The target was an MPN domain-containing protein from an unclassified Nitrospirota bacterium, possibly one domain of it: MGPESFREMVEHLRAHAPNEACGILAGRDGRVVRVYPMTNVEPTPYSYFMDPKEQFAVMKEMRKEGLSLVGIYHSHPCTTPYPSRKDRDLAFYPEAATVIVSFRDPGEPEARAYRIVEDRVTPIPIIVPGSPGRVGEKSEKLSAA

The starting design was a 65-residue minibinder: MSEDERIDEAKDLAFLIYMVLIRLVRAYFKYRSGEISSEEYEERKLTNLQYLQDLFILLMAFIQR

Predicted complex (target, then binder):
């Protein structure tokens, strides 16, 4: 995912702490080209539910733009970026990456990505190529994967 | 809009309805197991039924046009 998309995702999630926030990562061939910040209709520090009306509208827009679902992201304001039991039980899109950004340390957000199929959690690397100012810090962003 | 695009939209709506139904079922079993109170269960039930109503309205509008 591009460095601007990564920044957009993190700043969206940061703006809603101490509640979880969520969104959609859209793109082509596993590459994120667009971020859709979404409304969490159950805003708590430990759970989220993406507004179903917004999700429908975004899916329609993605189809018009020739984009597919690359990932679904949300935040853990107080815990590690590892998927909770709820996150695993409610991973309805197994072909999409689950991206979690932890603000357990607010000064150093930690991003991780996973593939979740049934009860199996497999780490996926987050790759942020092509940013002059941020690419040189790959270890911080990639260590989060 | 082509007929194929309309079918894809209907599939998206059906899947969202399925997701909300699963949330209702999970809430019921959490109540039956004692994990959540009857008051919390009634609140979750009401909220998720409202999500279903919204999605059903979208589906009805889709069918009528």
């Amino acid at each position: 995912m591009g460095p601007e998309s990564f920044r957009e995702m993190v700043e969206h999630l940061r703006a809603h702490a101490p509640n979880e926030a969520c969104g959609i990562l859209a793109g082509r061939d596993g590459r994120v080209v667009r971020v859709y910040p979404m409304t969490n209709v159950e805003p708590t520090p430990y759970s989220y539910f993406m507004d179903p009306k917004e999700q429908f509208a975004v899916m329609k827009e993605m189809r018009k733009e020739g984009l597919s679902l690359v990932g679904i992201y949300h935040s853990h304001p107080c815990t590690t970026p590892y998927p909770s039991r709820k996150d695993r039980d409610l991973a309805f899109y197994p072909e999409a990456a689950t991206v979690i950004v932890s603000f357990r340390d607010p000064g150093e957000p930690e991003a991780r990505a996973y593939r979740i199929v049934e009860d199996r959690v497999t780490p996926i690397p987050i790759i942020v190529p092509g940013s002059p100012g941020r690419v040189g810090e790959k270890s911080e962003k990639l260590s989060a994967a | 809009m082509s007929e194929d695009e309309r079918i894809d939209e209907a599939k998206d709506l059906a899947f969202l309805i399925y997701m909300v139904l699963i949330r209702l079922v999970r809430a019921y079993f959490k109540y039956r197991s004692g994990e959540i109170s009857s008051e919390e269960y009634e609140e979750r039930k009401l909220t998720n039924l409202q999500y279903l109503q919204d999605l059903f309205i979208l589906l009805m509008a889709f069918i009528q046009r």

The binder laid two helices against a site that included the target's Phe49, Pro52, Phe56, Met59, Phe92 and Tyr93, along with charged residues such as Glu42, Lys53, Arg63, Lys86 and Asp89. All structures and binding effects described here came from computation, not from measurement.

The first candidate carried T47V, in the binder's second helix, where Thr47 only grazed the target's Glu42. With this substitution, the complex was predicted to form about as readily as before. Valine grazed Glu42 too, so exchanging a hydroxyl for a methyl probably mattered little at the edge of the interface. Thr47 stayed.

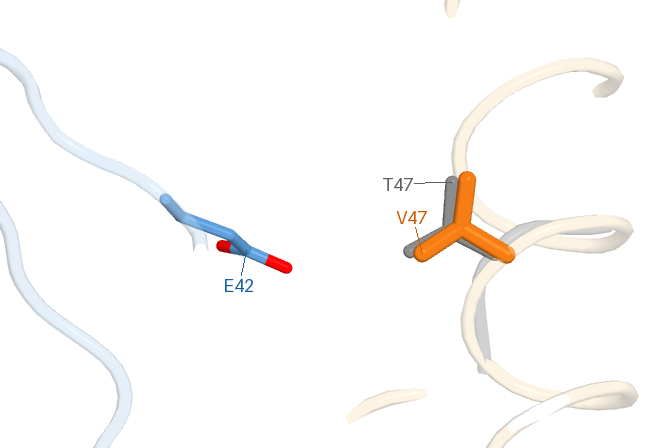
T47V beside the target's Glu42, with the old side chain in gray, the new one in orange and target residues in blue. These views use one predicted model apiece and draw its polar contacts as dashes; the discussion ignores those that don't recur across predictions.

M19Q changed a methionine in the first helix that rested against the target's Phe92 and Tyr93. In this binder, the substitution boosted predicted binding. Glutamine kept both contacts and added a hydrogen bond to Tyr93. It has roughly methionine's reach but ends in an amide, which plausibly suited a spot offering a polar partner among aromatic rings. This became the best design so far.

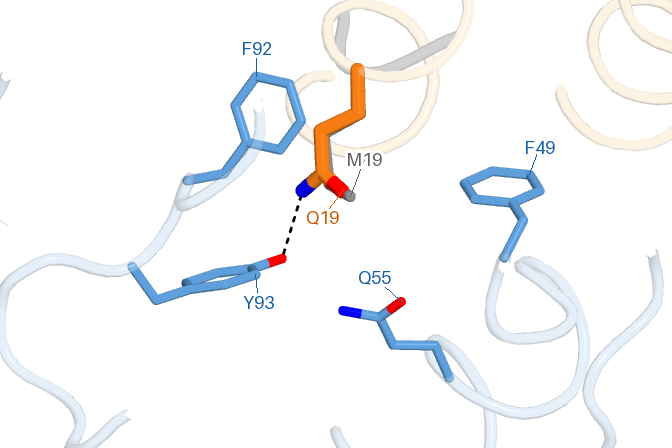
M19Q with the target's Phe49, Gln55, Phe92 and Tyr93.

Next came L13I, at a first-helix leucine lying on the target's Phe56. The isoleucine form was predicted to perform on a par with the best design so far. It touched the same ring, and although a few contacts shifted elsewhere, either hydrophobic isomer seemed able to cover this spot. Leu13 was retained.

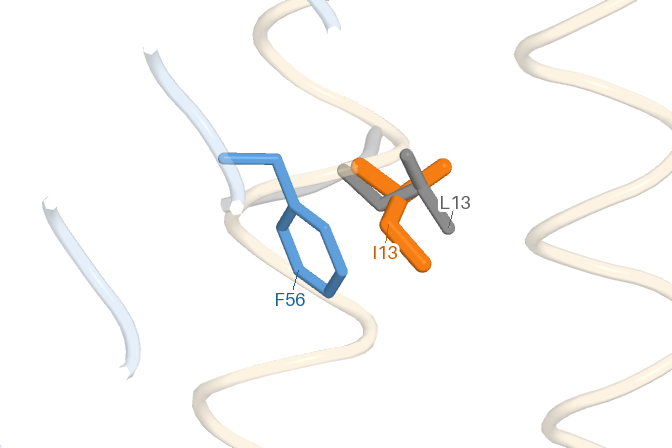
L13I with the target's Phe56.

D54Q replaced a second-helix aspartate that leaned on the target's Lys53 and formed a salt bridge with it. The variant's computed binding fell short of the best design so far. Glutamine still touched the lysine, but a neutral amide cannot pair charges with it, which likely explained the loss. Asp54 remained.

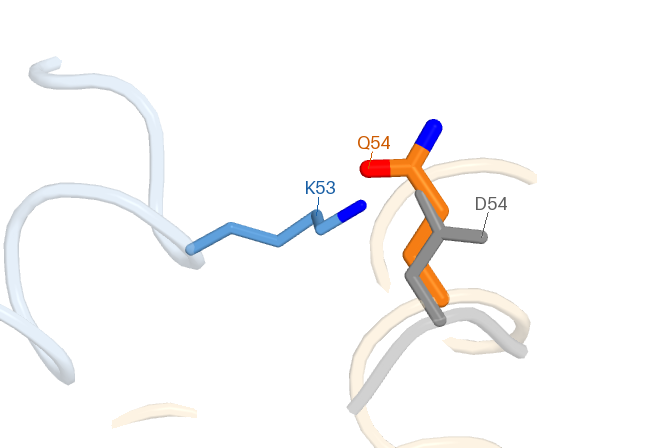
D54Q with the target's Lys53.

R23H altered a first-helix arginine that formed a salt bridge with the target's Glu42 and touched Phe49, while lying near the positively charged Lys86. For this binder, the substitution was predicted to help binding. Histidine kept the Phe49 contact and gave up the salt bridge, while the binder's Val20 gained a contact with the target's Pro52. A compact, mostly neutral ring may have relieved enough repulsion from Lys86 to outweigh the lost charge pair. His23 was carried forward.

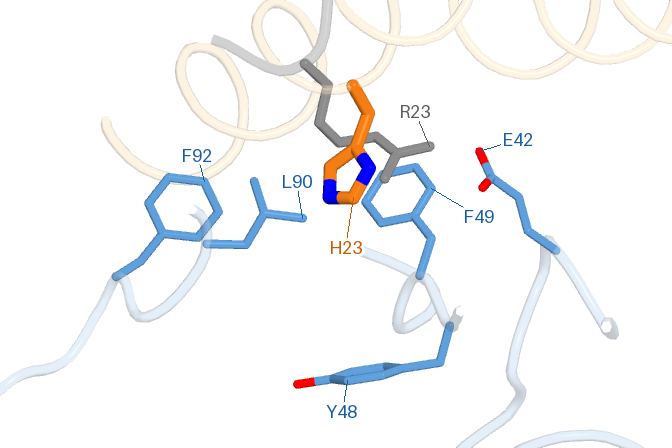
R23H with the target's Glu42, Tyr48, Phe49, Leu90 and Phe92.

Q19A shortened the glutamine that touched the target's Phe92 and Tyr93 and hydrogen-bonded to the latter. With alanine there, the complex was expected to form far less readily. The methyl group scarcely reached the target's Phe49 and Phe92, the hydrogen bond vanished, and the binder's Ile22 and Leu55 lost contacts too. Removing both reach and polarity probably left this part of the interface poorly filled. Gln19 was kept.

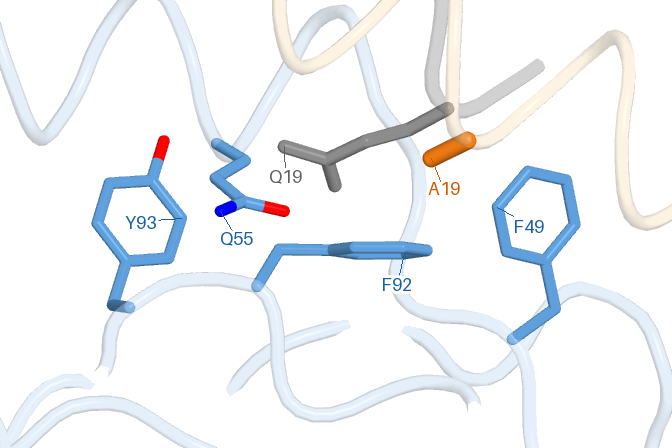
Q19A with the target's Phe49, Gln55, Phe92 and Tyr93.

D54G removed the side chain that paired with the target's Lys53. The substitution reduced predicted binding. Glycine made no lasting contact, and the neighboring Leu55 came away from the target's Pro52. Glycine can also loosen a helix, but since glutamine had fared worse here too, the missing negative charge was the simplest shared explanation. Asp54 stayed again.

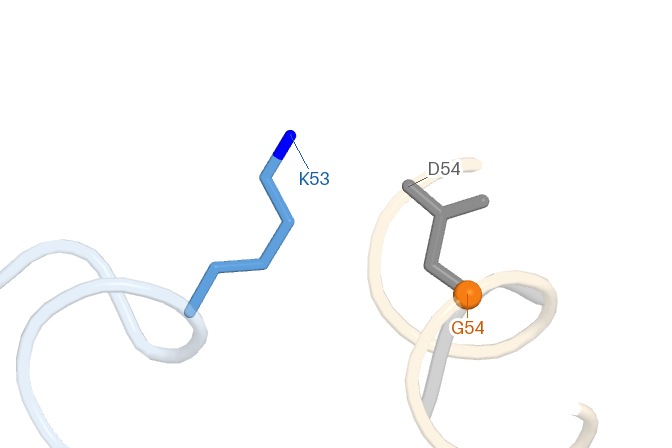
D54G with the target's Lys53.

Q19H put a ring in place of the glutamine that engaged the target's Phe92 and Tyr93. In the model, this form performed far worse than the best design so far. Histidine touched Phe49 and Phe92 but lost Tyr93, and the binder's Phe15 and Ile22 both lost Phe92. Taken with methionine and alanine, this suggested that the position needed a long, flexible chain, ideally with a polar tip. The glutamine was retained.

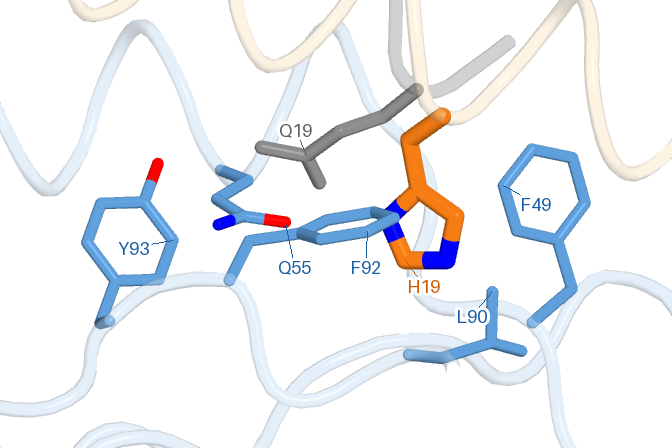
Q19H with the target's Phe49, Gln55, Leu90, Phe92 and Tyr93.

One candidate combined E5M, I22L, H23D and L58Y. The original residues had touched the target's Arg63, Phe92, Phe49 and Phe56, respectively. The variant's predicted binding lagged far behind the best design so far. The model could not place it reliably on the target, so its contacts offered no explanation. An aspartate beside an aromatic ring or a bulkier residue at position 58 might have been costly, but no single substitution could be blamed. None was kept.

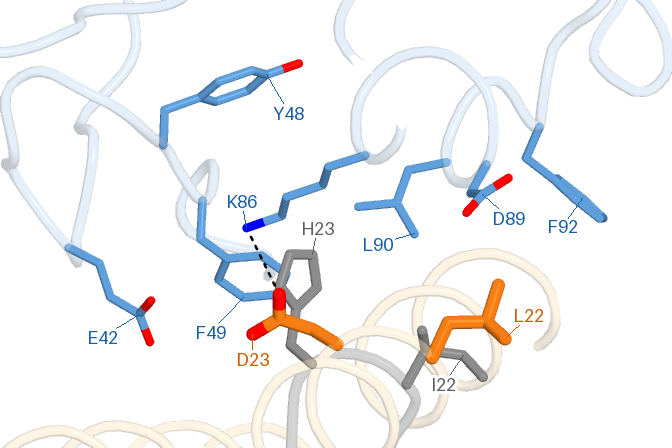
H23D and I22L with the target's Glu42, Tyr48, Phe49, Lys86, Asp89, Leu90 and Phe92.

Y51L replaced a second-helix tyrosine that spanned the target's Val41, Asp51, Pro52 and Lys53 and hydrogen-bonded to Asp51. The substitution was computed to help binding. Leucine touched only Pro52, while the binder's Val20 gained a contact with the target's Phe49. The smaller side chain may have let the helices settle more comfortably, though the contacts alone did not explain the gain. This became the best design so far.

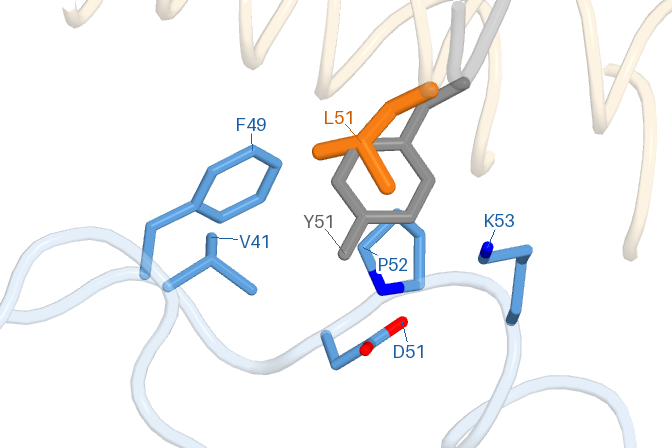
Y51L with the target's Val41, Phe49, Asp51, Pro52 and Lys53.

D8N, E9Q, I22S and R65S were tried together. In the first helix, Asp8 had touched the target's Arg63, Glu9 its Phe56 and Lys60, and Ile22 its Phe92; the terminal Arg65 had no regular partner. With all four substitutions, the complex was predicted to form more readily.

The new residues kept the same partners. Elsewhere, the binder's Glu5 gained a salt bridge with the target's Arg63, and Gln19 added a contact with Phe49 and a hydrogen bond to Gln55. These adjustments may have produced the gain, but it could not be assigned to any one substitution. All four were carried forward.

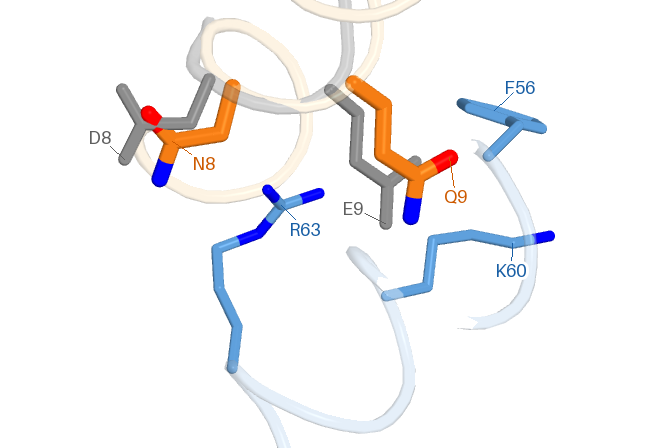
E9Q and D8N with the target's Phe56, Lys60 and Arg63.

L58M changed a second-helix leucine that just brushed the target's Phe56. It left predicted binding essentially unaltered. The longer methionine lay more fully against the ring, and the binder's Glu40 gained a hydrogen bond to the target's Tyr46, yet these additions apparently contributed little. The candidate was set aside.

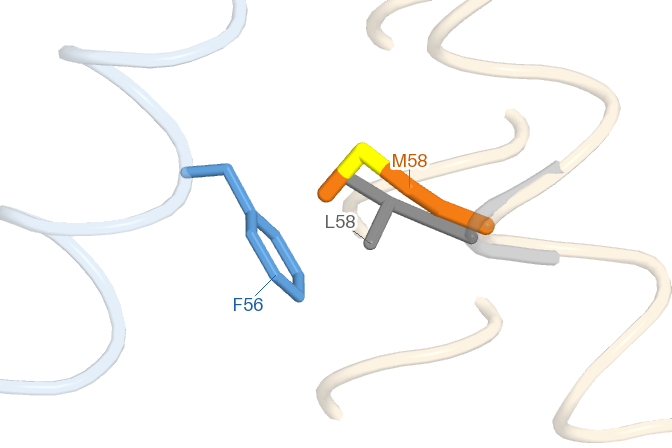
L58M with the target's Phe56.

Another candidate joined L58M to S38E, E43R and F62V, all in the second helix. Leu58 had brushed the target's Phe56, and the other three had no consistent target contact. This form was predicted to perform better than the best design so far.

Met58 now touched the target's Lys53 as well as Phe56, and the binder's Leu16 reached the target's Met59. The other new residues stayed clear of the target. Because L58M alone had made little difference, the gain presumably required at least one of them, perhaps through effects on the binder's helices or overall charge. All four were adopted.

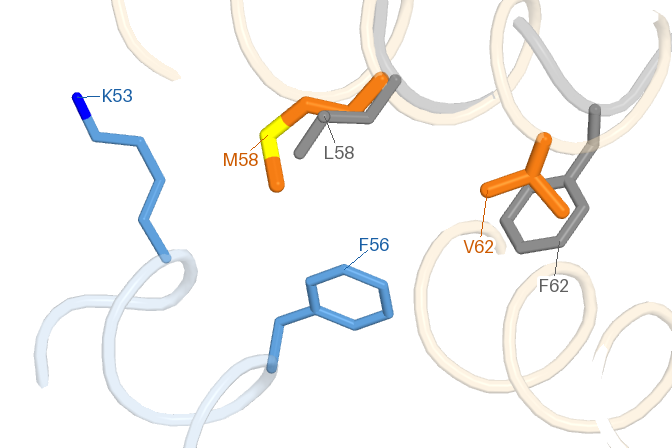
L58M and F62V with the target's Lys53 and Phe56.

N8D, Q9E, H23R and L51Y together restored four starting residues. Asn8 had touched the target's Arg63, Gln9 its Phe56 and Lys60, His23 its Phe49 and Phe92, and Leu51 its Pro52. The variant's modelled binding underperformed the best design so far.

Asp8 formed a salt bridge with the target's Arg63, Arg23 hydrogen-bonded to the Tyr48 backbone, and Tyr51 regained its broad contacts. However, Arg23 again sat near the target's Lys86, the binder's Glu5 lost its salt bridge, and Leu16 lost the target's Pro52 and Met59. The result agreed with the earlier single substitutions at positions 23 and 51, without isolating a cause. The reversions were dropped.

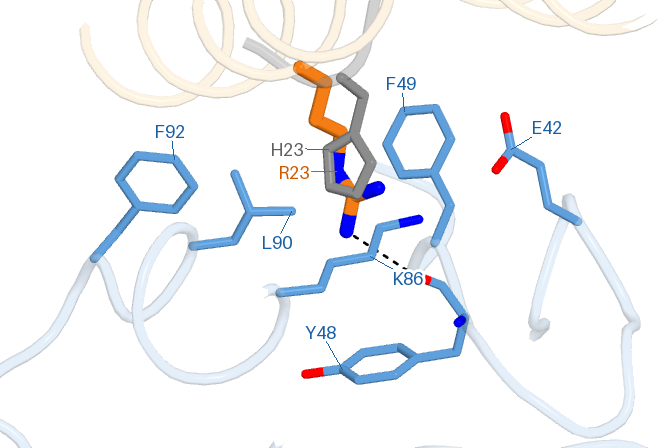
H23R with the target's Glu42, Tyr48, Phe49, Lys86, Leu90 and Phe92.

E5R, L16F, Y18R and R44E formed another combination. Glu5 and Arg44 had made salt bridges with the target's Arg63 and Glu42, respectively; Leu16 had nestled among its Pro52, Gln55, Phe56 and Met59; and Tyr18 had rested on its Phe92. The set was predicted to hinder binding severely. No dependable bound structure emerged. Two charge reversals could have turned attraction into repulsion, and phenylalanine might have crowded position 16, but these remained untested explanations. None was retained.

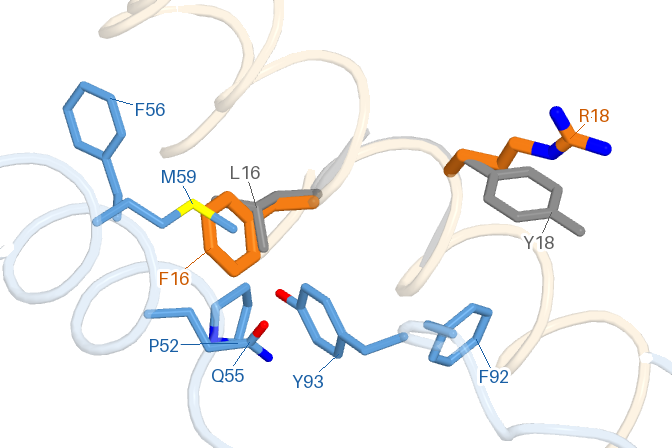
L16F and Y18R, laid onto the earlier design's pose, with the target's Pro52, Gln55, Phe56, Met59, Phe92 and Tyr93.

V20T changed a first-helix valine that touched the target's Phe49 and Pro52. With threonine, the complex was expected to form about as readily. It kept Phe49 and lost Pro52, and its similar branched shape probably made the added hydroxyl tolerable. Val20 stayed.

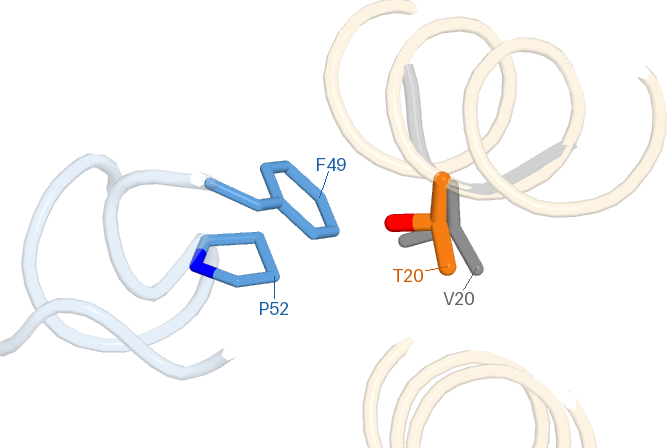
V20T with the target's Phe49 and Pro52.

The best design overall carried D8N, E9Q, M19Q, I22S, R23H, S38E, E43R, Y51L, L58M, F62V and R65S. Its interface was modelled with confidence, and its predicted binding was far better than that of the starting design.

The final sequence was: MSEDERINQAKDLAFLIYQVLSHLVRAYFKYRSGEISEEEYERRKLTNLQLLQDLFIMLMAVIQS

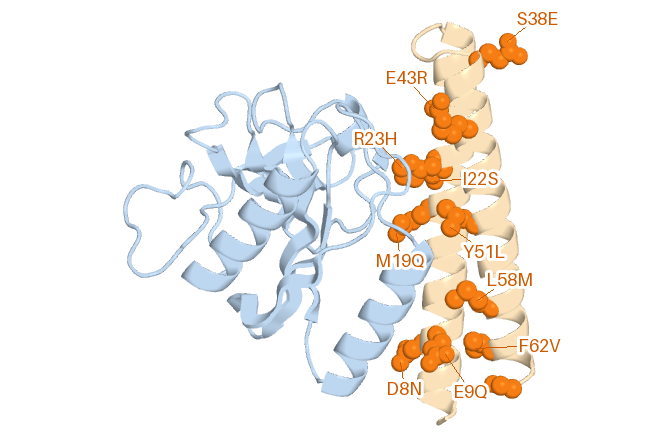
The final complex, with the target in pale blue, the binder in pale orange and side chains differing from the start as orange spheres.

For this target, the predictions favored a first helix that covered the exposed hydrophobic surface, with Leu13 and Leu16 at the target's Phe56, and Phe15 and Tyr18 at its Phe92. The clearest preference was at binder position 19, for a flexible glutamine able to lie among aromatic rings and hydrogen-bond to the target's Tyr93 and Gln55. Histidine was preferred over arginine at position 23, leucine over tyrosine at 51, and a negative charge at 54, facing the target's Lys53. The best model also held salt bridges from the binder's Glu5 and Asp12 to the target's Arg63, from Arg26 to Asp89, and from Arg44 to Glu42, though none was tested alone. Positions 13, 20, 47 and 58 tolerated conservative substitutions.

The predictions argued against a very short side chain or a rigid ring at position 19, against removing the charge at 54, and probably against a positive charge at 23, near the target's Lys86. They also discouraged choosing residues simply for making more contacts, since both His23 and Leu51 gave up polar interactions and still improved predicted binding.